A three-helix minibinder on a bacterial cyclase, one round of changes at a time

The target is a bacterial protein annotated as a cyclase, and the chain shown may be only one domain of it. The binder is a minibinder of 85 residues. No one measured anything here: the structures are computed models, and a computation also judged whether each change helped, hurt or made no difference to binding.

Target sequence: MVRESPFGDSRGSKTKKEINVITLIARHQVADWDKWFAVYEEQRGQLAGMGVTGEAALRSTTDGNDVVVRHEFDSLEAAEEFIKQTENPEMAEALRAGGVDPDTLTMELFHCH

Starting binder sequence: MSEEKKKEQEEVEKQLFKIIRKIEKELESGDDEDGIKAAYHLAILLWFAGINAKKNPDVLEELKDAIKKVAGEVNKLEEEEKKAA

This is the structural model for those sequences.
């Protein structure tokens, strides 16, 4: 299902040529939304240091532990480097211990037009 | 190296040590909920470090030491749980 933004305008001086950003859609199960989101909320300000230029955390309306995280990047290289970190076995262990089920993690990259 | 890059490196270093100190506090409390938070903060630390390792090798060296400390504390907690059980 493709959703249209009700606010489809861009504001500011940067326009269509700079909108060619990369959007990462990451989806995964968490063991407990409140605990996962408490940490996400504390750490979302540090995402810029990982190359993220925009973000949102989304919670499924039918399964409160089904999470989508939207991250934006200024280049495909930045997005691919972010994803490469998930190939680290220590990362998978840390995510699981923190309540993220890495076996349910999917990541897809899109050009934002 | 420009002044902007030096400022970025200092900010990265500050953020890394803030995460590390938060993990240390969460592990010291011994609370199960804090242990879960510490694990997720460790994942964030690994992500942050992996992305920034190319840009700042000195920060990477300090991060290696911090990761070894955190891993050692987790092993101590696991050993204590086995004793208590």
């Amino acid at each position: 299902m493709v959703r249209e933004s009700p606010f489809g305008d861009s504001r500011g001086s940067k326009t269509k040529k700079e909108i060619n950003v990369i959007t990462l859609i990451a989806r995964h199960q968490v063991a407990d939304w409140d605990k996962w989101f408490a940490v996400y909320e504390e750490q979302r300000g540090q995402l810029a240091g990982m190359g993220v230029t925009g973000e949102a955390a989304l919670r499924s309306t039918t399964d409160g532990n089904d999470v989508v995280v939207r991250h934006e990047f200024d280049s495909l290289e930045a997005a691919e480097e972010f994803i490469k970190q998930t190939e680290n076995p220590e990362m998978a262990e840390a995510l699981r211990a923190g309540g993220v089920d890495p076996d349910t993690l999917t990541m897809e990259l899109f050009h934002c037009h | 190296m420009s002044e902007e890059k030096k400022k970025e490196q200092e900010e990265v270093e500050k953020q890394l040590f803030k995460i590390i100190r938060k993990i240390e506090k969460e592990l010291e409390s011994g609370d199960d909920e804090d242990g879960i938070k510490a694990a997720y903060h460790l994942a964030i630390l690994l992500w942050f470090a992996g992305i920034n390792a190319k840009k700042n090798p000195d920060v990477l060296e300090e991060l290696k030491d911090a990761i070894k400390k955190v891993a050692g504390e987790v092993n101590k907690l696991e050993e204590e749980e086995k004793k208590a059980a």

In the starting model, the binder laid its second helix along the target, with helix 1 alongside. In the middle of helix 2, the binder's Y40 hydrogen-bonded to the target's W36 and rested on V39, L95 and V100. Further along, the binder's W47 filled a greasy area around the target's M50, F82 and M91, with F48 and I51 close by. Binder residues A39, L42 and A43 met the target's small residues A94 and A97. At the edge, the binder's K22, on helix 1, formed a salt bridge with the target's E42. Each round below changed the best design so far, which I'll call the parent.

The first round was K22->H + H41->M. This form of the binder was predicted to grip the target less tightly, so the parent stayed as it was. K22 had paired with the target's E42, and H41, on helix 2, had touched V39 and hydrogen-bonded to Q43. Neither new side chain could be placed with confidence, so the contacts can't divide the blame. One likely factor is that histidine carries positive charge less reliably than lysine, which matters opposite an acid.

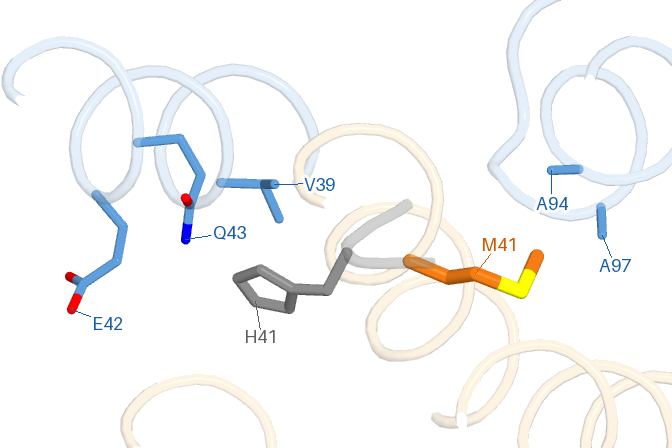
Close-up of H41->M, with the old side chain in gray, the new one in orange and target residues V39, E42, Q43, A94 and A97 in blue. Throughout, dashed lines are the polar contacts of just the one model drawn; the text goes by what most predictions agree on, which may be fewer bonds.

Next came Y40->A + A43->V, both on helix 2. The variant was thought to leave this binder less able to bind the target, and the parent was kept. Y40 had covered the target's W36, V39, L95 and V100, while A43 sat on A94 and L95. The model gave no trustworthy position for either replacement. Alanine is far smaller than tyrosine, so a loss of covered surface is a reasonable guess, though this round alone can't separate the two changes.

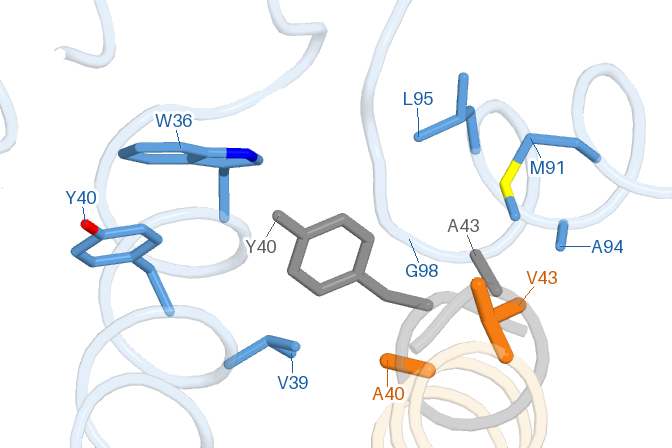
Close-up of Y40->A + A43->V beside target residues W36, V39, Y40, M91, A94, L95 and G98.

The following round was E33->D + I44->Y. Assuming the binder acquired both, its complex with the target was expected to be far more stable, and this design became the parent. I44, on helix 2, had made only slight contact with the target's Q43 and M50; Y44 lay against both and reached V39 too. In the loop before helix 2, D33 formed a salt bridge with the target's K35, which E33 had hardly met. The larger aromatic side chain probably covered more of the target, but the aspartate may have contributed as well.

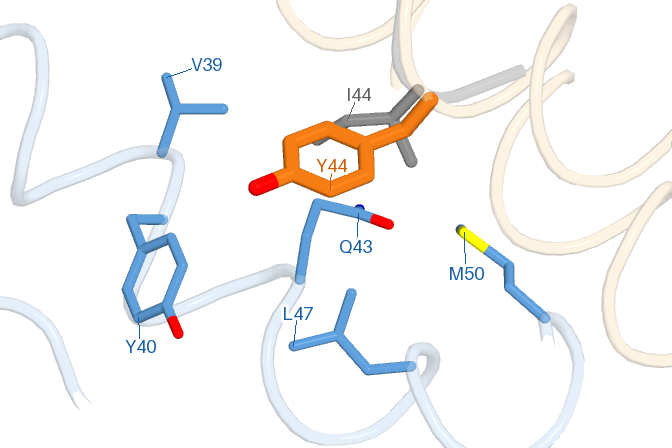
Close-up of I44->Y among target residues V39, Y40, Q43, L47 and M50.

Then came I36->Q + W47->M, again on helix 2. This form was predicted to grip the target more tightly, and it became the new parent. I36 had touched only the target's G98, whereas Q36 also reached K35 and G99. M47 kept contact with the target's M50, F82, Q85 and M91, but gave up T86 and the tryptophan's hydrogen bond to the backbone of F82. The D33 salt bridge to K35 disappeared as well. A polar side chain may simply suit the surface around K35 better than isoleucine; the pair was tested together, so that remains a guess.

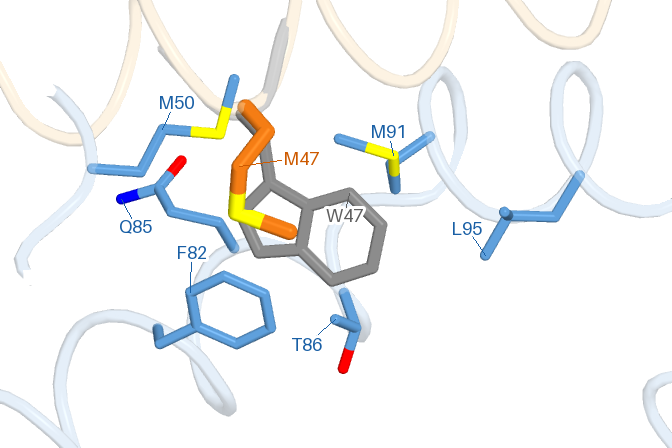
Close-up of W47->M near target residues M50, F82, Q85, T86, M91 and L95.

The next round paired Y44->F on helix 2 with E78->S on helix 3. The variant was thought to leave this binder better able to bind the target, and it took over as the parent. F44 kept the tyrosine's contacts with the target's V39, Q43 and M50 and added Y40 and L47. Meanwhile S78 kept only a light touch on the target's A97, where E78 had rested more fully. Losing a polar hydroxyl in mostly greasy surroundings plausibly helped, though the serine's share is unknown.

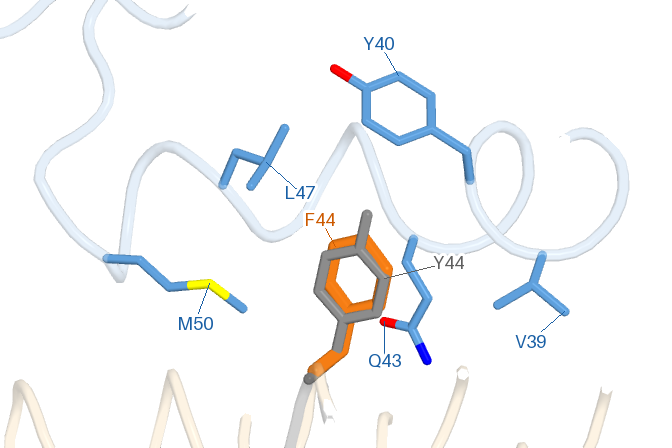
Close-up of Y44->F among target residues V39, Y40, Q43, L47 and M50.

Q36->N + K82->L came next. Assuming the binder acquired these changes, the complex was expected to be far less stable, so the parent stood. Q36 had covered the target's K35, G98 and G99; N36 instead hydrogen-bonded to the backbone of A97. On helix 3, K82 had sat near the like-charged R96 of the target, and L82 had no lasting contact. Asparagine is shorter than glutamine, so lost coverage is a fair suspicion, but the leucine was there too.

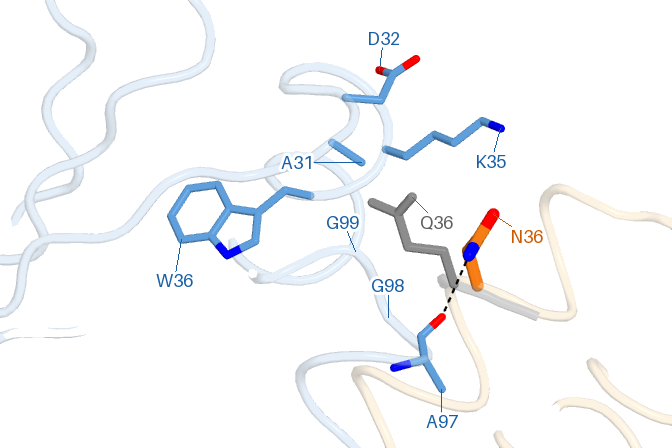
Close-up of Q36->N with target residues A31, D32, K35, W36, A97, G98 and G99.

Position 36 changed again in Q36->Y + L42->K. This form was predicted to grip the target much less tightly, and the parent was retained. Before the change, Q36 covered the target's K35, G98 and G99, and L42 sat against A94. Neither new side chain settled into a reliable position, so the model doesn't show what went wrong. Lysine's charge is a poor match for a small, greasy neighbor such as A94, which may be part of it.

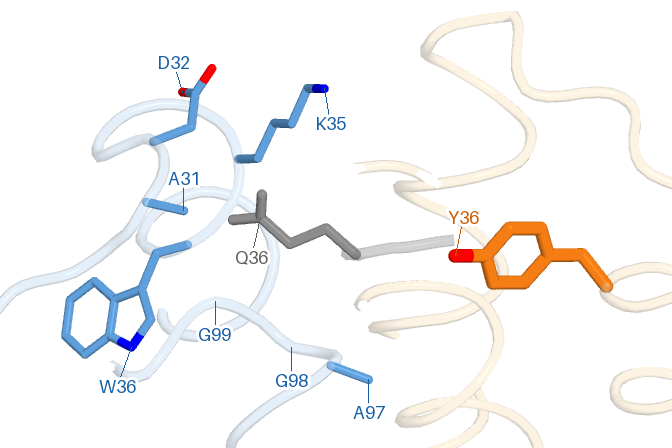
Close-up of Q36->Y, laid onto the earlier design's pose, with target residues A31, D32, K35, W36, A97, G98 and G99.

Further along helix 2, the next round made L46->K + I51->M. The variant was thought to leave this binder less able to bind the target, so nothing was carried forward. K46 gained a salt bridge with the target's E90 but gave up the leucine's contact with M91. M51 kept the isoleucine's neighbors, M50, E81 and Q85, and added F82. The new ion pair perhaps didn't repay the greasy contact lost at position 46.

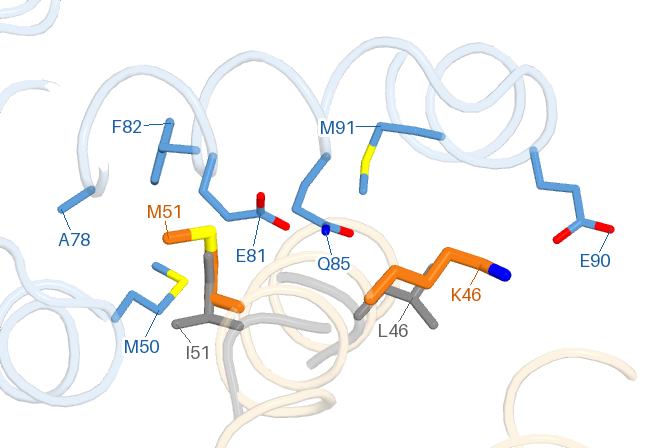
Close-up of L46->K + I51->M with target residues M50, A78, E81, F82, Q85, E90 and M91.

Next was Q15->Y on helix 1 + D34->A at the start of helix 2. Assuming the binder acquired both, the complex was expected to be about as stable as before, and the parent was kept. Q15 had made only light contact with the target's Q46 and G49; Y15 settled against both. A34 lost a salt bridge with the target's K35, though the neighboring D33 moved into contact with that lysine. Gain and loss may roughly have cancelled.

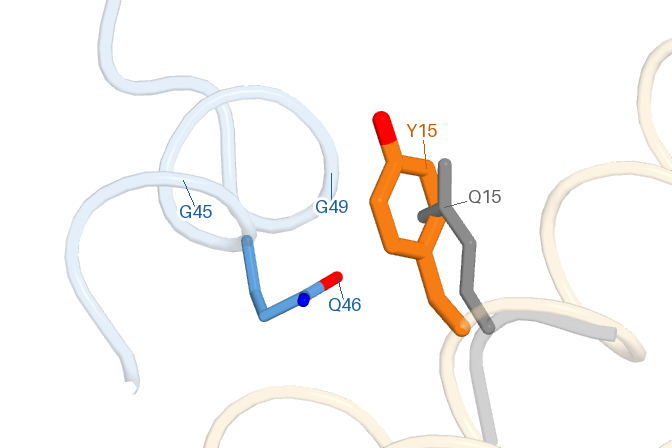
Close-up of Q15->Y beside target residues G45, Q46 and G49.

The round after that was F48->Q + K82->E. This form was predicted to grip the target much less tightly, and the parent remained in place. F48, on helix 2, had covered the target's G49 and M50, and Q48 kept only M50. E82 made no lasting contact, although an acid there might have been expected to pair with the target's R96. Replacing a greasy aromatic with a polar side chain is the likelier source of the loss, but this round doesn't prove it.

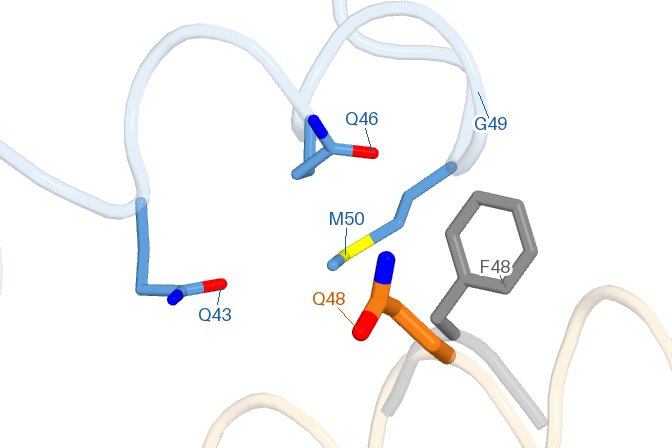
Close-up of F48->Q near target residues Q43, Q46, G49 and M50.

Two helix 1 positions changed next, I19->M + K22->R. The variant was thought to leave this binder better able to bind the target, and it became the parent. In the previous parent, K22 hydrogen-bonded to the backbone of the target's E42; R22 lay against that residue and formed a salt bridge with it. M19 let go of the target's Q46 and only grazed Q43 and M50, while the binder's Q15 picked up a hydrogen bond to Q46. Arginine's firm positive charge suits an acidic partner, though the methionine can't be ruled out as a contributor.

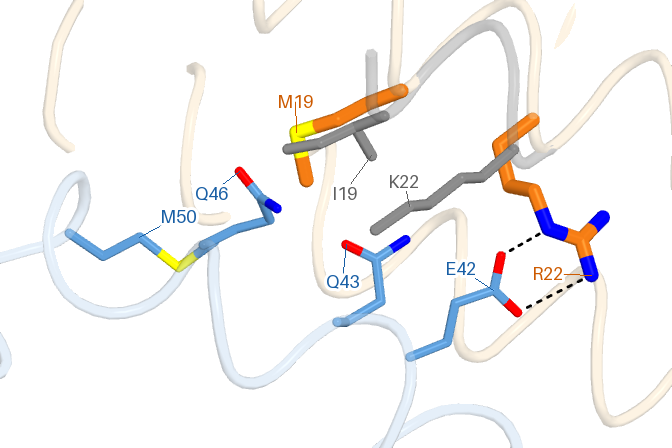
Close-up of I19->M + K22->R with target residues E42, Q43, Q46 and M50.

Then came E8->A on helix 1 + K37->V on helix 2. Assuming the binder acquired them, the complex was expected to be about as stable as before, so the parent didn't change. Residue 8 touched nothing on the target before or after. V37 rested on the target's K35 and V39, just as K37 had. With no acidic partner listed for K37, its charge was probably dispensable.

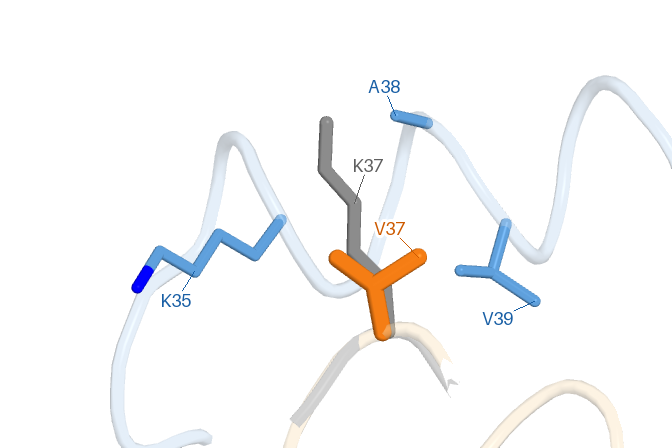
Close-up of K37->V beside target residues K35, A38 and V39.

Small residues were the subject of A39->G + A43->V. This form was predicted to grip the target about as tightly as the parent, which was kept. G39 only skimmed the target's A94, A97 and G98, where A39 had sat firmly on A97. V43 held the same three neighbors as A43: M91, A94 and L95. Both swaps are modest in size, which fits the small effect.

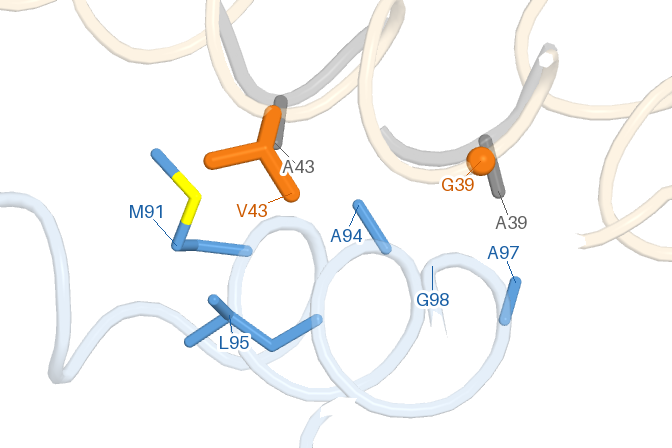
Close-up of A39->G + A43->V with target residues M91, A94, L95, A97 and G98.

The next round was F44->Q + N52->Q, both on helix 2. The variant was thought to leave this binder far less able to bind the target, and the parent stayed. F44 had touched the target's V39, Y40, Q43, L47 and M50; Q44 kept only Q43 and M50. Q52 preserved the asparagine's hydrogen bond to the backbone of the target's G49. That points to position 44, where a polar side chain probably fits the greasy surroundings poorly.

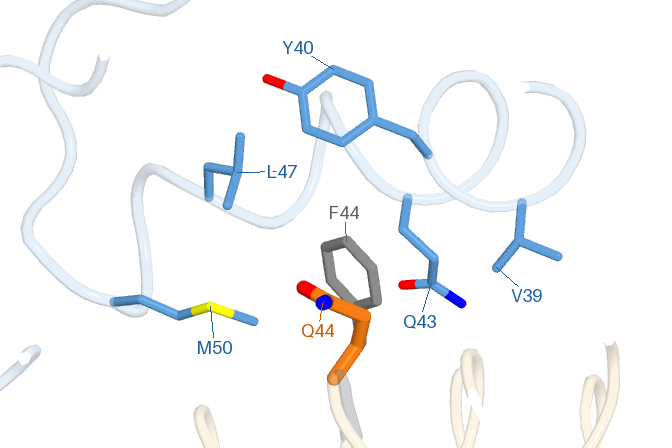
Close-up of F44->Q among target residues V39, Y40, Q43, L47 and M50.

N52->Q returned, this time with K37->V. Assuming the binder acquired the pair, the complex was expected to be about as stable as before, and the parent was retained. V37 again rested on the target's K35 and V39, and Q52 again bonded to the backbone of G49. The binder's K54 gained a salt bridge with the target's E81, while Q15 lost its packing on Q46. With the main contacts at both changed positions preserved, little difference is unsurprising.

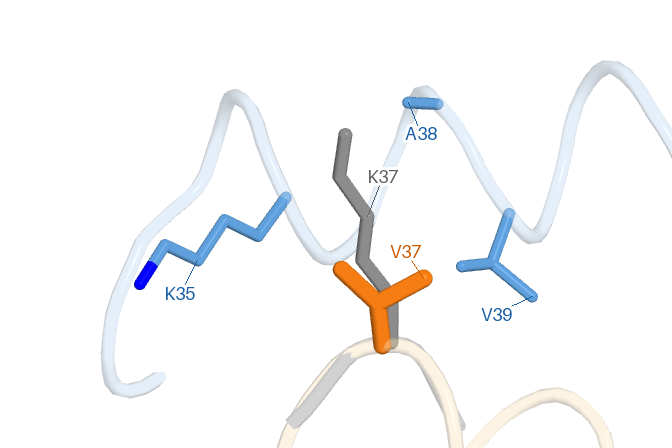
Close-up of K37->V beside target residues K35, A38 and V39.

The following round was E26->L + N52->Q. This form was predicted to grip the target about as tightly as before, so the parent carried on. Residue 26, on helix 1, had no lasting contact in the parent and none as leucine. Q52 once more kept the hydrogen bond to the backbone of the target's G49. R22 no longer lay against E42, yet the prediction hardly moved, and the contacts don't say why.

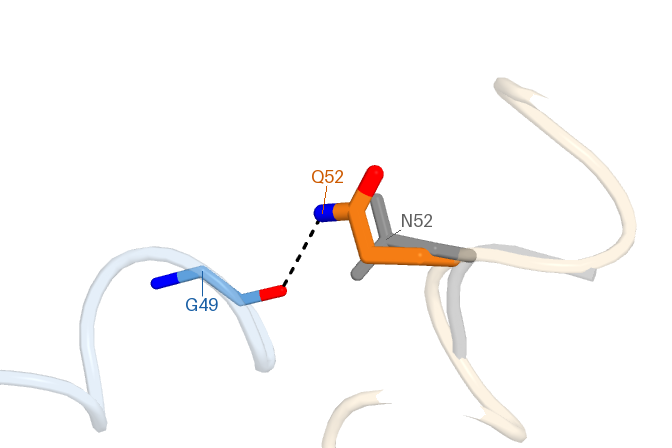
Close-up of N52->Q beside target residue G49.

F48->Q came back too, now with Q15->L on helix 1. The variant was thought to leave this binder far less able to bind the target, and the parent was kept. Q48 again held the target's M50 but lost G49. L15 had no lasting contact, giving up the glutamine's hydrogen bond to Q46. F48->Q has now appeared in two sharply weaker predictions with different partners, so the loss of that aromatic is the more likely cause, even if Q15->L added to it.

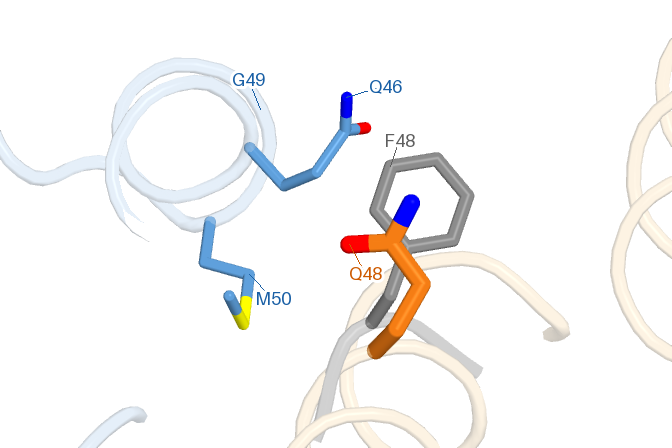
Close-up of F48->Q near target residues Q46, G49 and M50.

Next came Y40->M + N52->Q. Assuming the binder acquired both, the complex was expected to be about as stable as before, and the parent stood. M40 gave up the tyrosine's hydrogen bond to the target's W36 and its contact with the target's own Y40, but still covered W36, V39, L95 and G98. Q52 kept its bond to the backbone of G49. Methionine is large and greasy enough to hold most of that surface, which may be why so little changed.

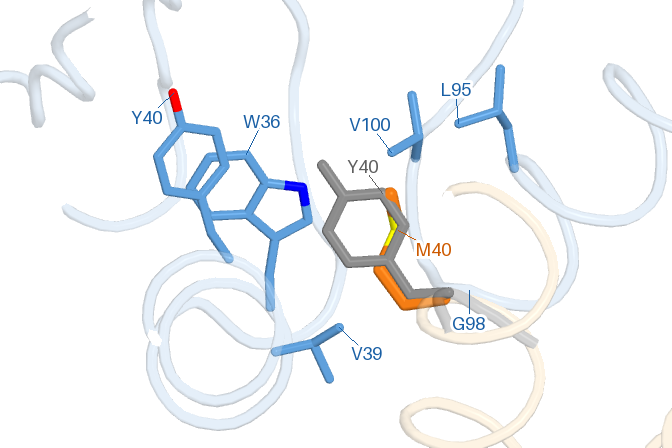
Close-up of Y40->M with target residues W36, V39, Y40, L95, G98 and V100.

The rounds ended there, and the best design was the parent created by I19->M + K22->R. Compared with the start, it carries I19->M, K22->R, E33->D, I36->Q, I44->F, W47->M and E78->S. It was predicted to bind far better than the starting design, with a confidently modeled interface. Whether it binds in reality is unknown.

Final binder sequence: MSEEKKKEQEEVEKQLFKMIRRIEKELESGDDDDGQKAAYHLAFLLMFAGINAKKNPDVLEELKDAIKKVAGEVNKLSEEEKKAA

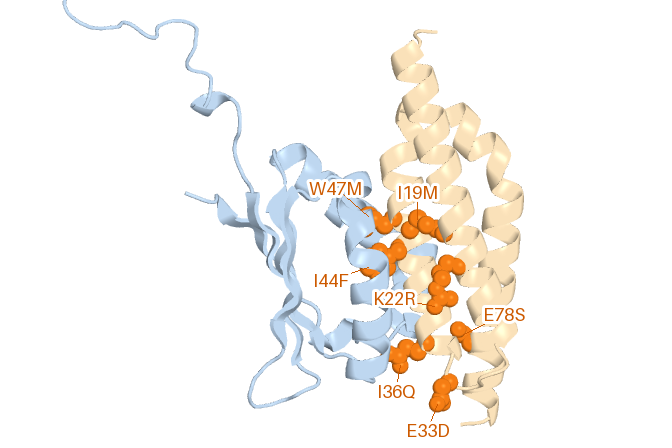
The whole final complex, with the target in pale blue, the binder in pale orange, and the side chains that differ from the start as orange spheres.

So what does this target seem to want? Above all, the predictions favor a second helix that puts greasy side chains against its greasy surface. Position 44 is the clearest case: among the target's V39, Y40, L47 and M50, tyrosine looked better than isoleucine, phenylalanine better still, and glutamine much worse, though each swap had a partner. Position 48 should stay aromatic, since glutamine accompanied a large predicted loss both times. At 46, leucine beside the target's M91 looks safer than lysine, even with an acid nearby.

Position 40 needs bulk more than it needs tyrosine: methionine was tolerated, while alanine appeared in a weaker design. Position 47 accepts methionine. At 36, by the target's K35, G98 and G99, glutamine is the favored choice; asparagine and tyrosine both came with large predicted losses, though never alone.

At the edge, keep a positive charge at 22 to meet the target's E42, preferably arginine. Positions 37 and 52 are more forgiving: valine did as well as lysine at 37, and glutamine could stand in for asparagine at 52 while keeping the bond to the backbone of G49. What to avoid, on these predictions, is a polar side chain buried among greasy neighbors, or a much smaller one where the target needs covering. Because every round changed two residues, these remain leads to test one at a time.